Mutating an antibody Fv against a DUF3791 domain-containing protein

The target was a DUF3791 domain-containing protein from Bacteroidales.

Target sequence: MIEQNQQNDPVKSPEIQEMIISNRIGQISAELAKRLNIAPERALELFYESKTCADLHDKRTGLYMYSNLYVADEFMREKEY

Starting Fv, with heavy chain (HC) and light chain (LC) each numbered sequentially: VH: QVQLQESGPGLVAPSQSLSITCTVSGFSLTSLAINWVRQPPGKGLEWLGMISNKGTTIYNSALKSRLSISKDNSKSQVFLKMNSLHTDDTARYYCARLDIIGLDYWGQGTTVTVSS VL: DIVLTQSPASLSASVGETVTITCRASGNINNQLAWYQQKQGKSPQLLVYYASFLLDGVPSRFSGSGSGTQYSLKINSLQPDDFGSYYCQHAYSHPYTFGGGTKLEIK

The predicted pose of the binder on its target:
Amino acid sequence: MIEQNQQNDPVKSPEIQEMIISNRIGQISAELAKRLNIAPERALELFYESKTCADLHDKRTGLYMYSNLYVADEFMREKEY
Amino acid sequence: QVQLQESGPGLVAPSQSLSITCTVSGFSLTSLAINWVRQPPGKGLEWLGMISNKGTTIYNSALKSRLSISKDNSKSQVFLKMNSLHTDDTARYYCARLDIIGLDYWGQGTTVTVSS
Amino acid sequence: DIVLTQSPASLSASVGETVTITCRASGNINNQLAWYQQKQGKSPQLLVYYASFLLDGVPSRFSGSGSGTQYSLKINSLQPDDFGSYYCQHAYSHPYTFGGGTKLEIK
């Protein structure tokens, strides 16, 4: 039994959504570290400074709805790897 | 009030095509993605594909050659087309909204029966 | 593609019991796992997202856990409304596949 509010568009916690994005940044950076054969900390720095990461945070872009691997592909394209 | 509703043909002959329309309300198709999921009678859920807020489509690789997803943002409609139907394509077809947390709103589904 | 293997495929239990349903992924999905409940004749409903967070309104007797390739949904003190089918789904990569499902029946 799922007990949801009767509301048609339930309010979702912004703090949890931000935590999910933050965890995804770490996960995407780990994938990038593997692809680029670099330290995870370096991959995090590169990703965090990218336009792809900014777009991941910006809900208007819709990038957050794509998989981590898709977002990693977008980063690789942005940096021309 | 977020709502999704599927409308489809009901009965279709093998080798023909099906077309299903998902009509949404309470949100904009320019904001969130729509996923298609089907469920054969008595069986589990199968993810078919999605169309993103920007219109990018991604398909289940096993079905990609037969599927097409498109939308009309101004009409709040998403379309699923599947070609070359087999009796195995008999299922209840759902559209569902994708947000960061998952498929948070589902239509009631529409049953498509593929039979001679 | 990532394959999700749910177990058990079916389960009979009594009201008041505690049950655990598992979902094993063929590769690491980094907690990008959701759980859905589907009651007979109804559409699926999201219960758990990101492996362990409950959707607003889901009773606290439900809990999700796991990491890497191993995930579980636990239902404490089963209620009559809890019977139905349960599905896991990952969002680690496209396609966003579902597990095969677990049917939870009243004993």

Every structure and outcome here was computed, and none rests on a binding measurement.

The first variant was HC I100F, in CDR-H3, where the isoleucine packed against target Q17, I20, I21 and Y64. The mutation made predicted binding essentially no different. The phenylalanine kept most of those neighbors but traded target I20 for K59, and LC D56 reached target N8. One hydrophobic side chain apparently served about as well as the other, and the starting sequence remained the working design.

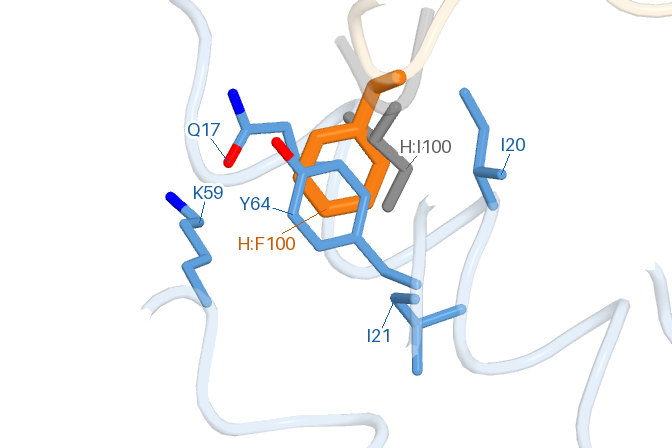
HC I100F, with the old side chain in gray, the new one in orange, and target Q17, I20, I21, K59 and Y64 in blue. Throughout, dashed lines are the polar contacts of just the one model drawn; the text counts only contacts that most of the models share.

LC H94L and LC Y96I were tried together in CDR-L3. The histidine lay against target Y66, S67 and Y70, while the tyrosine touched target S67 and hydrogen-bonded to the backbone of M65 and S67. In short, binding was likely much worse, and both were discarded. No reliable pose emerged. Neither new side chain can form hydrogen bonds, a plausible handicap beside exposed backbone, although the two effects could not be separated.

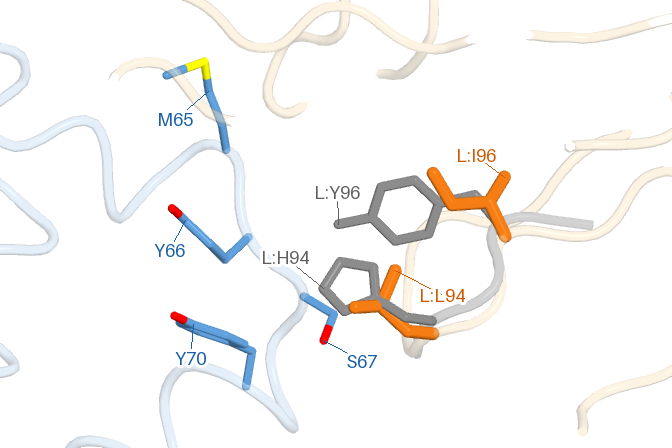
LC H94L and Y96I laid onto the working design's pose, with target M65, Y66, S67 and Y70.

Another variant combined LC Y50R with LC H94K. In CDR-L2, LC Y50 packed on target M19, I20 and N23 and hydrogen-bonded to N23 and Q27; LC H94 sat as before. Predicted affinity fell far below that of the working design, which was kept. Again the complex could not be modelled with confidence. Flexible, positively charged side chains may have been poor substitutes for rings on these uncharged surfaces, but either mutation could have been responsible.

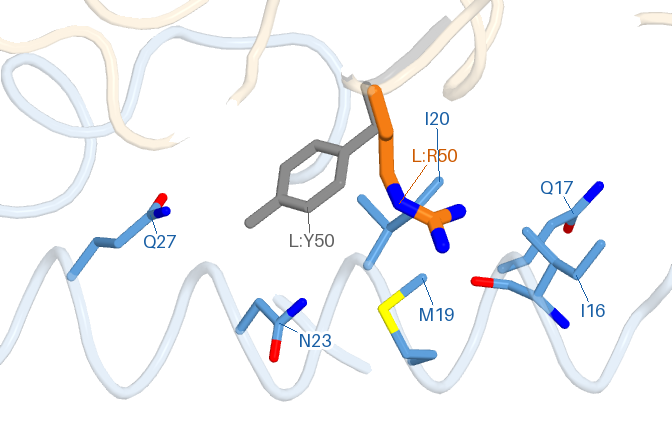
LC Y50R laid onto the working design's pose, with target I16, Q17, M19, I20, N23 and Q27.

HC D104Q removed a negative charge from a CDR-H3 position that had no consistent contact with the target. It made predicted binding weaker, left the pose uncertain and was dropped. The contacts did not explain this, though an aspartate at the base of CDR-H3 often helps hold the loop's shape.

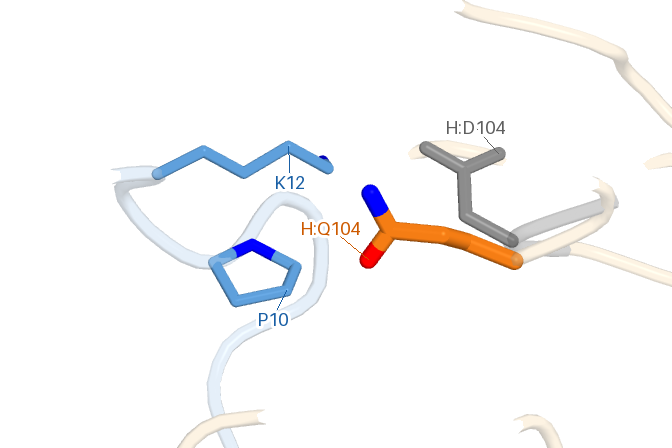
HC D104Q laid onto the working design's pose, with target P10 and K12.

HC S52G removed a CDR-H2 side chain that both packed on and hydrogen-bonded to target Y66. The upshot was likely much better binding, and this became the working design. The glycine bonded to target Y66 through its backbone, as did HC T56. On the other chain, LC Y92 gained a backbone-to-backbone hydrogen bond with target L69, and LC H94 bonded to target S67. Removing the serine probably let the target tyrosine settle against the antibody's main chain, seating the neighboring residues better too.

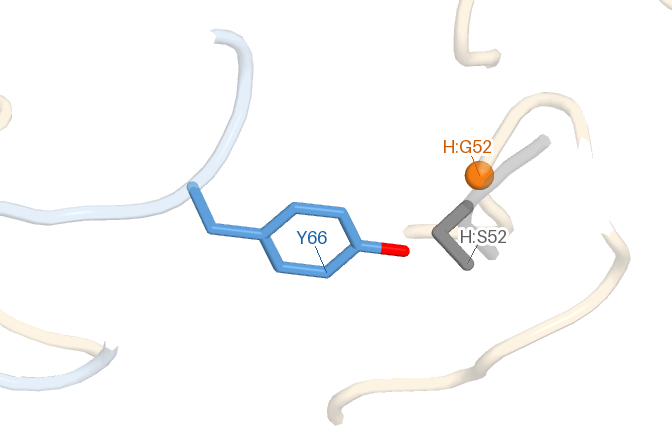
HC S52G with target Y66.

LC S93Y put a large ring in CDR-L3, where a serine rested on target L69. Predicted affinity diminished, so the serine stayed. The tyrosine still touched target L69, but the newly gained hydrogen bonds of LC Y92 and H94 disappeared. The extra bulk may have disturbed the loop's fit, outweighing the relief of a like-charge approach between HC D104 and target D9.

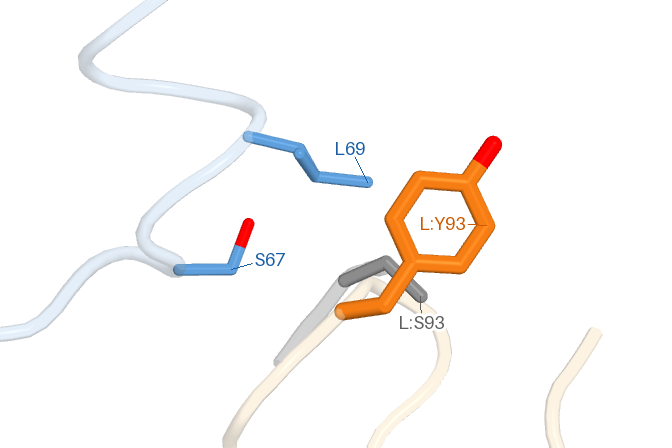
LC S93Y with target S67 and L69.

LC S93R replaced that same serine beside target L69 with a long, charged side chain. This also made modelled binding weaker and was set aside. The arginine kept the contact, but the pose shifted and LC Y92 lost both its packing and its backbone bond with target L69. A new bond from HC N53 to the backbone of target T61 did not compensate. Both results suggested that the position accommodated large side chains poorly.

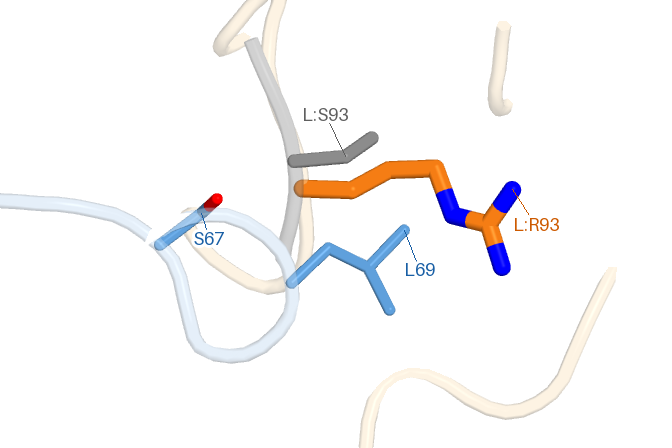
LC S93R with target S67 and L69.

LC D56S, in CDR-L2, was paired with LC A91F, in CDR-L3. The aspartate only grazed target N8, and the alanine only grazed target S67 and N68. The short version was likely better binding, and both mutations joined the working design. The serine packed on target V11, while the phenylalanine remained at the margin of the interface, and LC Y92 lost its backbone bond to target L69. Shedding a charge near target D9 and V11 may have helped, as may better packing within the Fv, but neither mutation was tested alone.

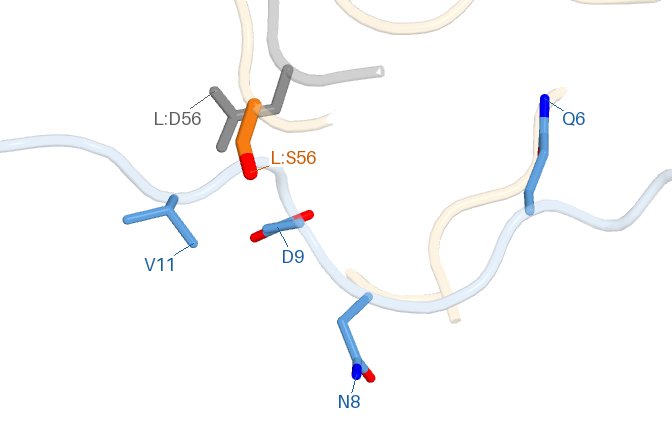
LC D56S with target Q6, N8, D9 and V11.

HC S31L and LC S93N came next. The first serine, in CDR-H1, brushed target Y64 and M65, and the second lay on target L69. Predicted affinity was roughly retained, and the working design did not change. Each new residue touched what its predecessor had. Nearby, LC H94 bonded to the backbone of target S67 and LC Y92 moved from target L69 to Q27, while HC L32 and LC Y49 lost some packing. Asparagine may have been small enough for LC position 93, though the pairing could have hidden opposing effects.

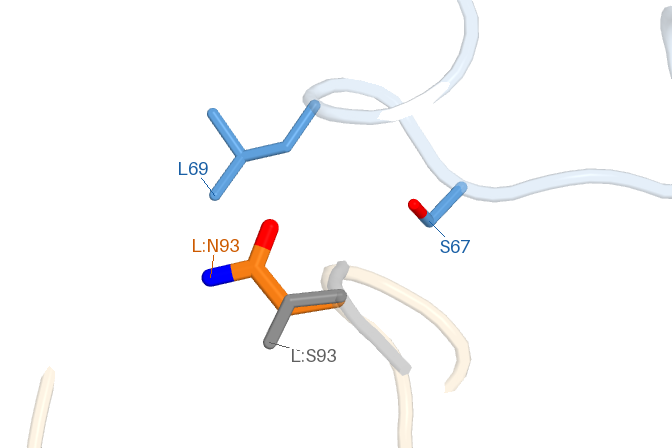
LC S93N with target S67 and L69.

HC L98G took away a CDR-H3 leucine that packed on target M65. It made predicted binding stronger and was carried forward. The glycine had no lasting target contact, but its neighbors rearranged: HC D99 packed on target M65, HC I100 reached target R24, and HC L32 moved to target N8. HC A33 lost target M65, and the salt bridge from HC R97 to target D9 broke. The benefit probably came from room or flexibility that allowed the loop to sit differently.

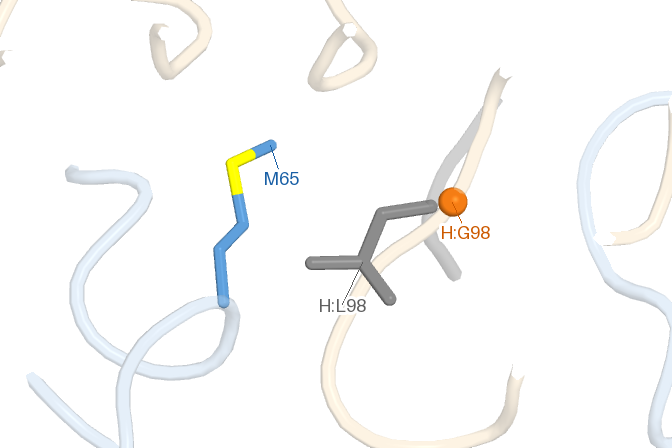
HC L98G with target M65.

HC I100K changed an isoleucine that by now packed on target R24 and Y66. The verdict was likely worse binding, and the isoleucine was kept. The lysine still touched target R24, bringing two positive charges together. Hydrogen bonds from LC N30 to target Q27 and from LC Q32 to target N68 were lost, although the HC R97 salt bridge returned. Repulsion was a likely cause, consistent with the earlier tolerance of uncharged phenylalanine.

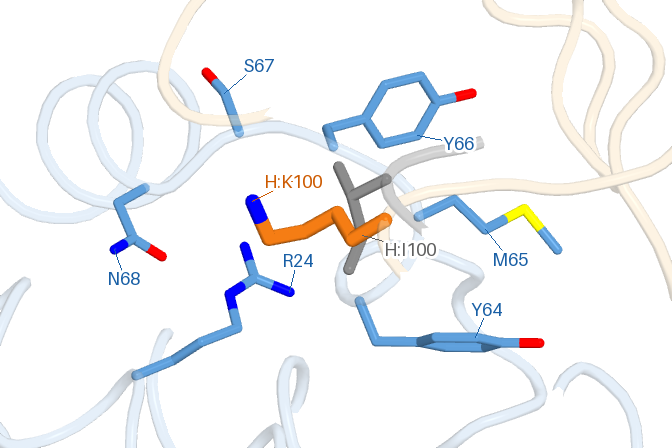
HC I100K with target R24 and Y64 through N68.

LC H94E placed an acid where the histidine lay against target Y66, S67 and Y70. Modelled affinity held about level, and the mutation was not adopted. The glutamate gave up that packing but hydrogen-bonded to the side chain and backbone of target S67. Meanwhile, LC Y96 lost its bond to target M65, and LC N30 its bond to target Q27. Gains and losses seemed to balance, so a ring was not essential here.

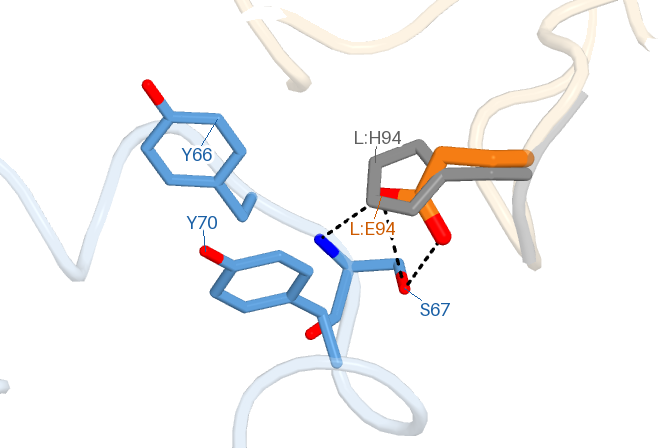
LC H94E with target Y66, S67 and Y70.

HC L32Y enlarged a CDR-H1 residue that packed on target N8. It left predicted binding about the same, and the leucine stayed. The tyrosine hydrogen-bonded to target D9 instead. A bond at this probably exposed edge would have competed with water, which could explain the lack of gain.

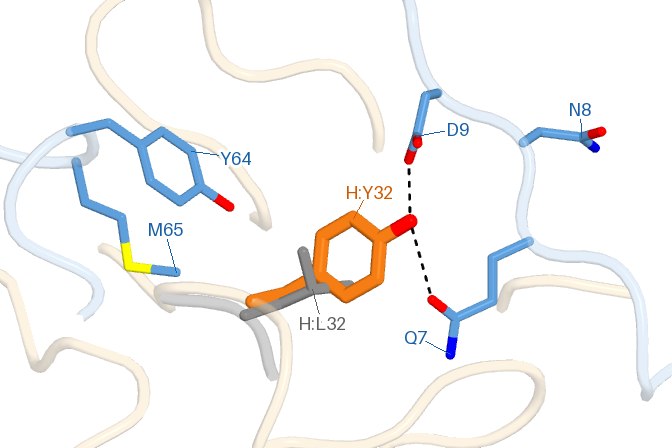
HC L32Y with target Q7, N8, D9, Y64 and M65.

HC I101V shortened a CDR-H3 side chain that touched target P10, V11 and I20. In brief, there was likely no change in binding, and the working design stood. The valine kept only target V11, while HC D104 picked up target P10, perhaps offsetting some of the lost packing.

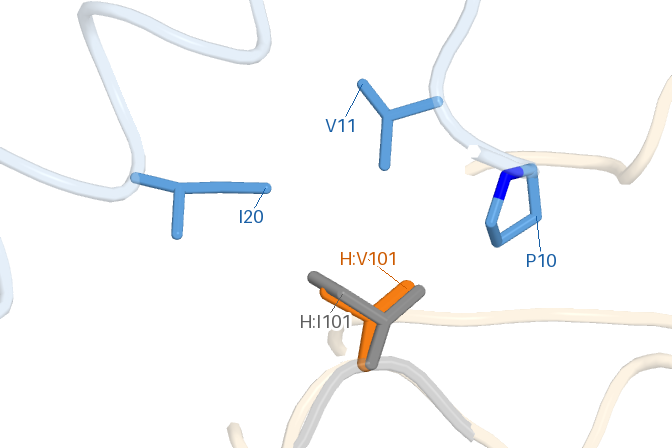
HC I101V with target P10, V11 and I20.

HC N53K was combined with LC L55K. The CDR-H2 asparagine bonded to the backbone of target R60 and packed on M65, and the CDR-L2 leucine packed on target P10. Predicted affinity dropped relative to the working design, and neither was kept. HC K53 bonded to the backbone of target K59 and touched R60, G62 and M65, while LC K55 left target P10 and barely reached Q6. Either the added positive charge near target K59 and R60 or the loss of the leucine's hydrophobic contact could have been the cause.

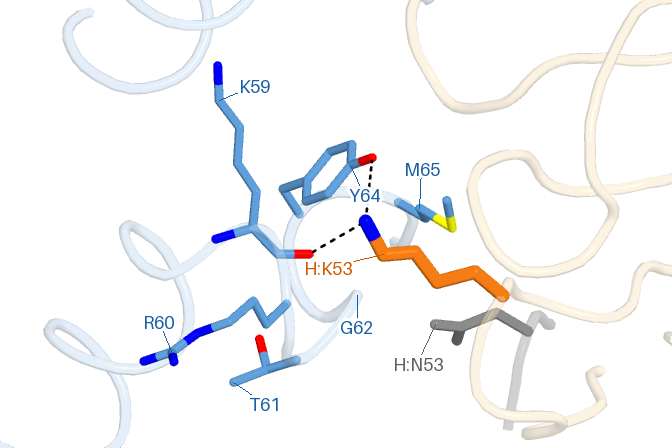
HC N53K with target K59, R60, T61, G62, Y64 and M65.

The best design overall carried HC S52G, HC L98G, LC D56S and LC A91F. It had a confidently modelled interface and was predicted to bind far better than the starting Fv.

Final sequence: VH: QVQLQESGPGLVAPSQSLSITCTVSGFSLTSLAINWVRQPPGKGLEWLGMIGNKGTTIYNSALKSRLSISKDNSKSQVFLKMNSLHTDDTARYYCARGDIIGLDYWGQGTTVTVSS VL: DIVLTQSPASLSASVGETVTITCRASGNINNQLAWYQQKQGKSPQLLVYYASFLLSGVPSRFSGSGSGTQYSLKINSLQPDDFGSYYCQHFYSHPYTFGGGTKLEIK

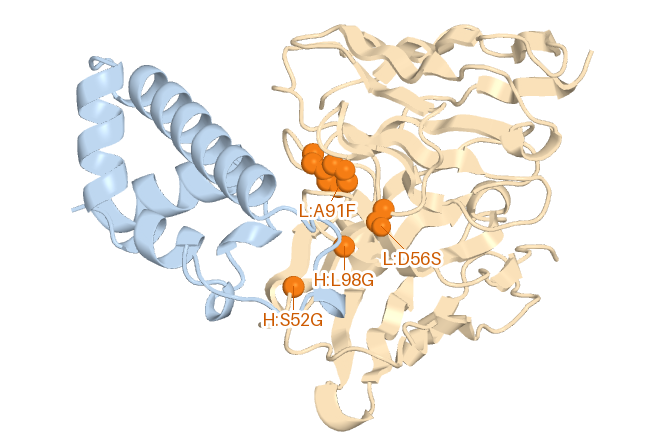
The final complex, with the target in pale blue, the binder in pale orange and side chains that differ from the start as orange spheres.

The predictions favored a close fit around target M65 through Y70. Glycine at HC 52 gave the clearest gain, with backbone bonds to target Y66, and glycine at HC 98 helped CDR-H3 find a new fit. HC M50 and I58 supplied hydrophobic packing on this stretch. LC Y96 bonded to its backbone, LC 94 accepted histidine or glutamate beside target S67, and LC 93 suited a small polar residue next to target L69.

On the target's other surface, the models favored hydrophobic side chains at HC 100 and 101, and retained LC Y49, Y50, F53 and L55 against target P10, V11, I16, M19 and I20. LC S56 and F91 were supported only as a pair. The predictions argued against bulk at LC 93, positive charge near target R24 and swapping HC D104 for glutamine. Less certainly, because they were tested in pairs, they also discouraged replacing LC Y50 or Y96 and introducing lysine at HC 53 or LC 55.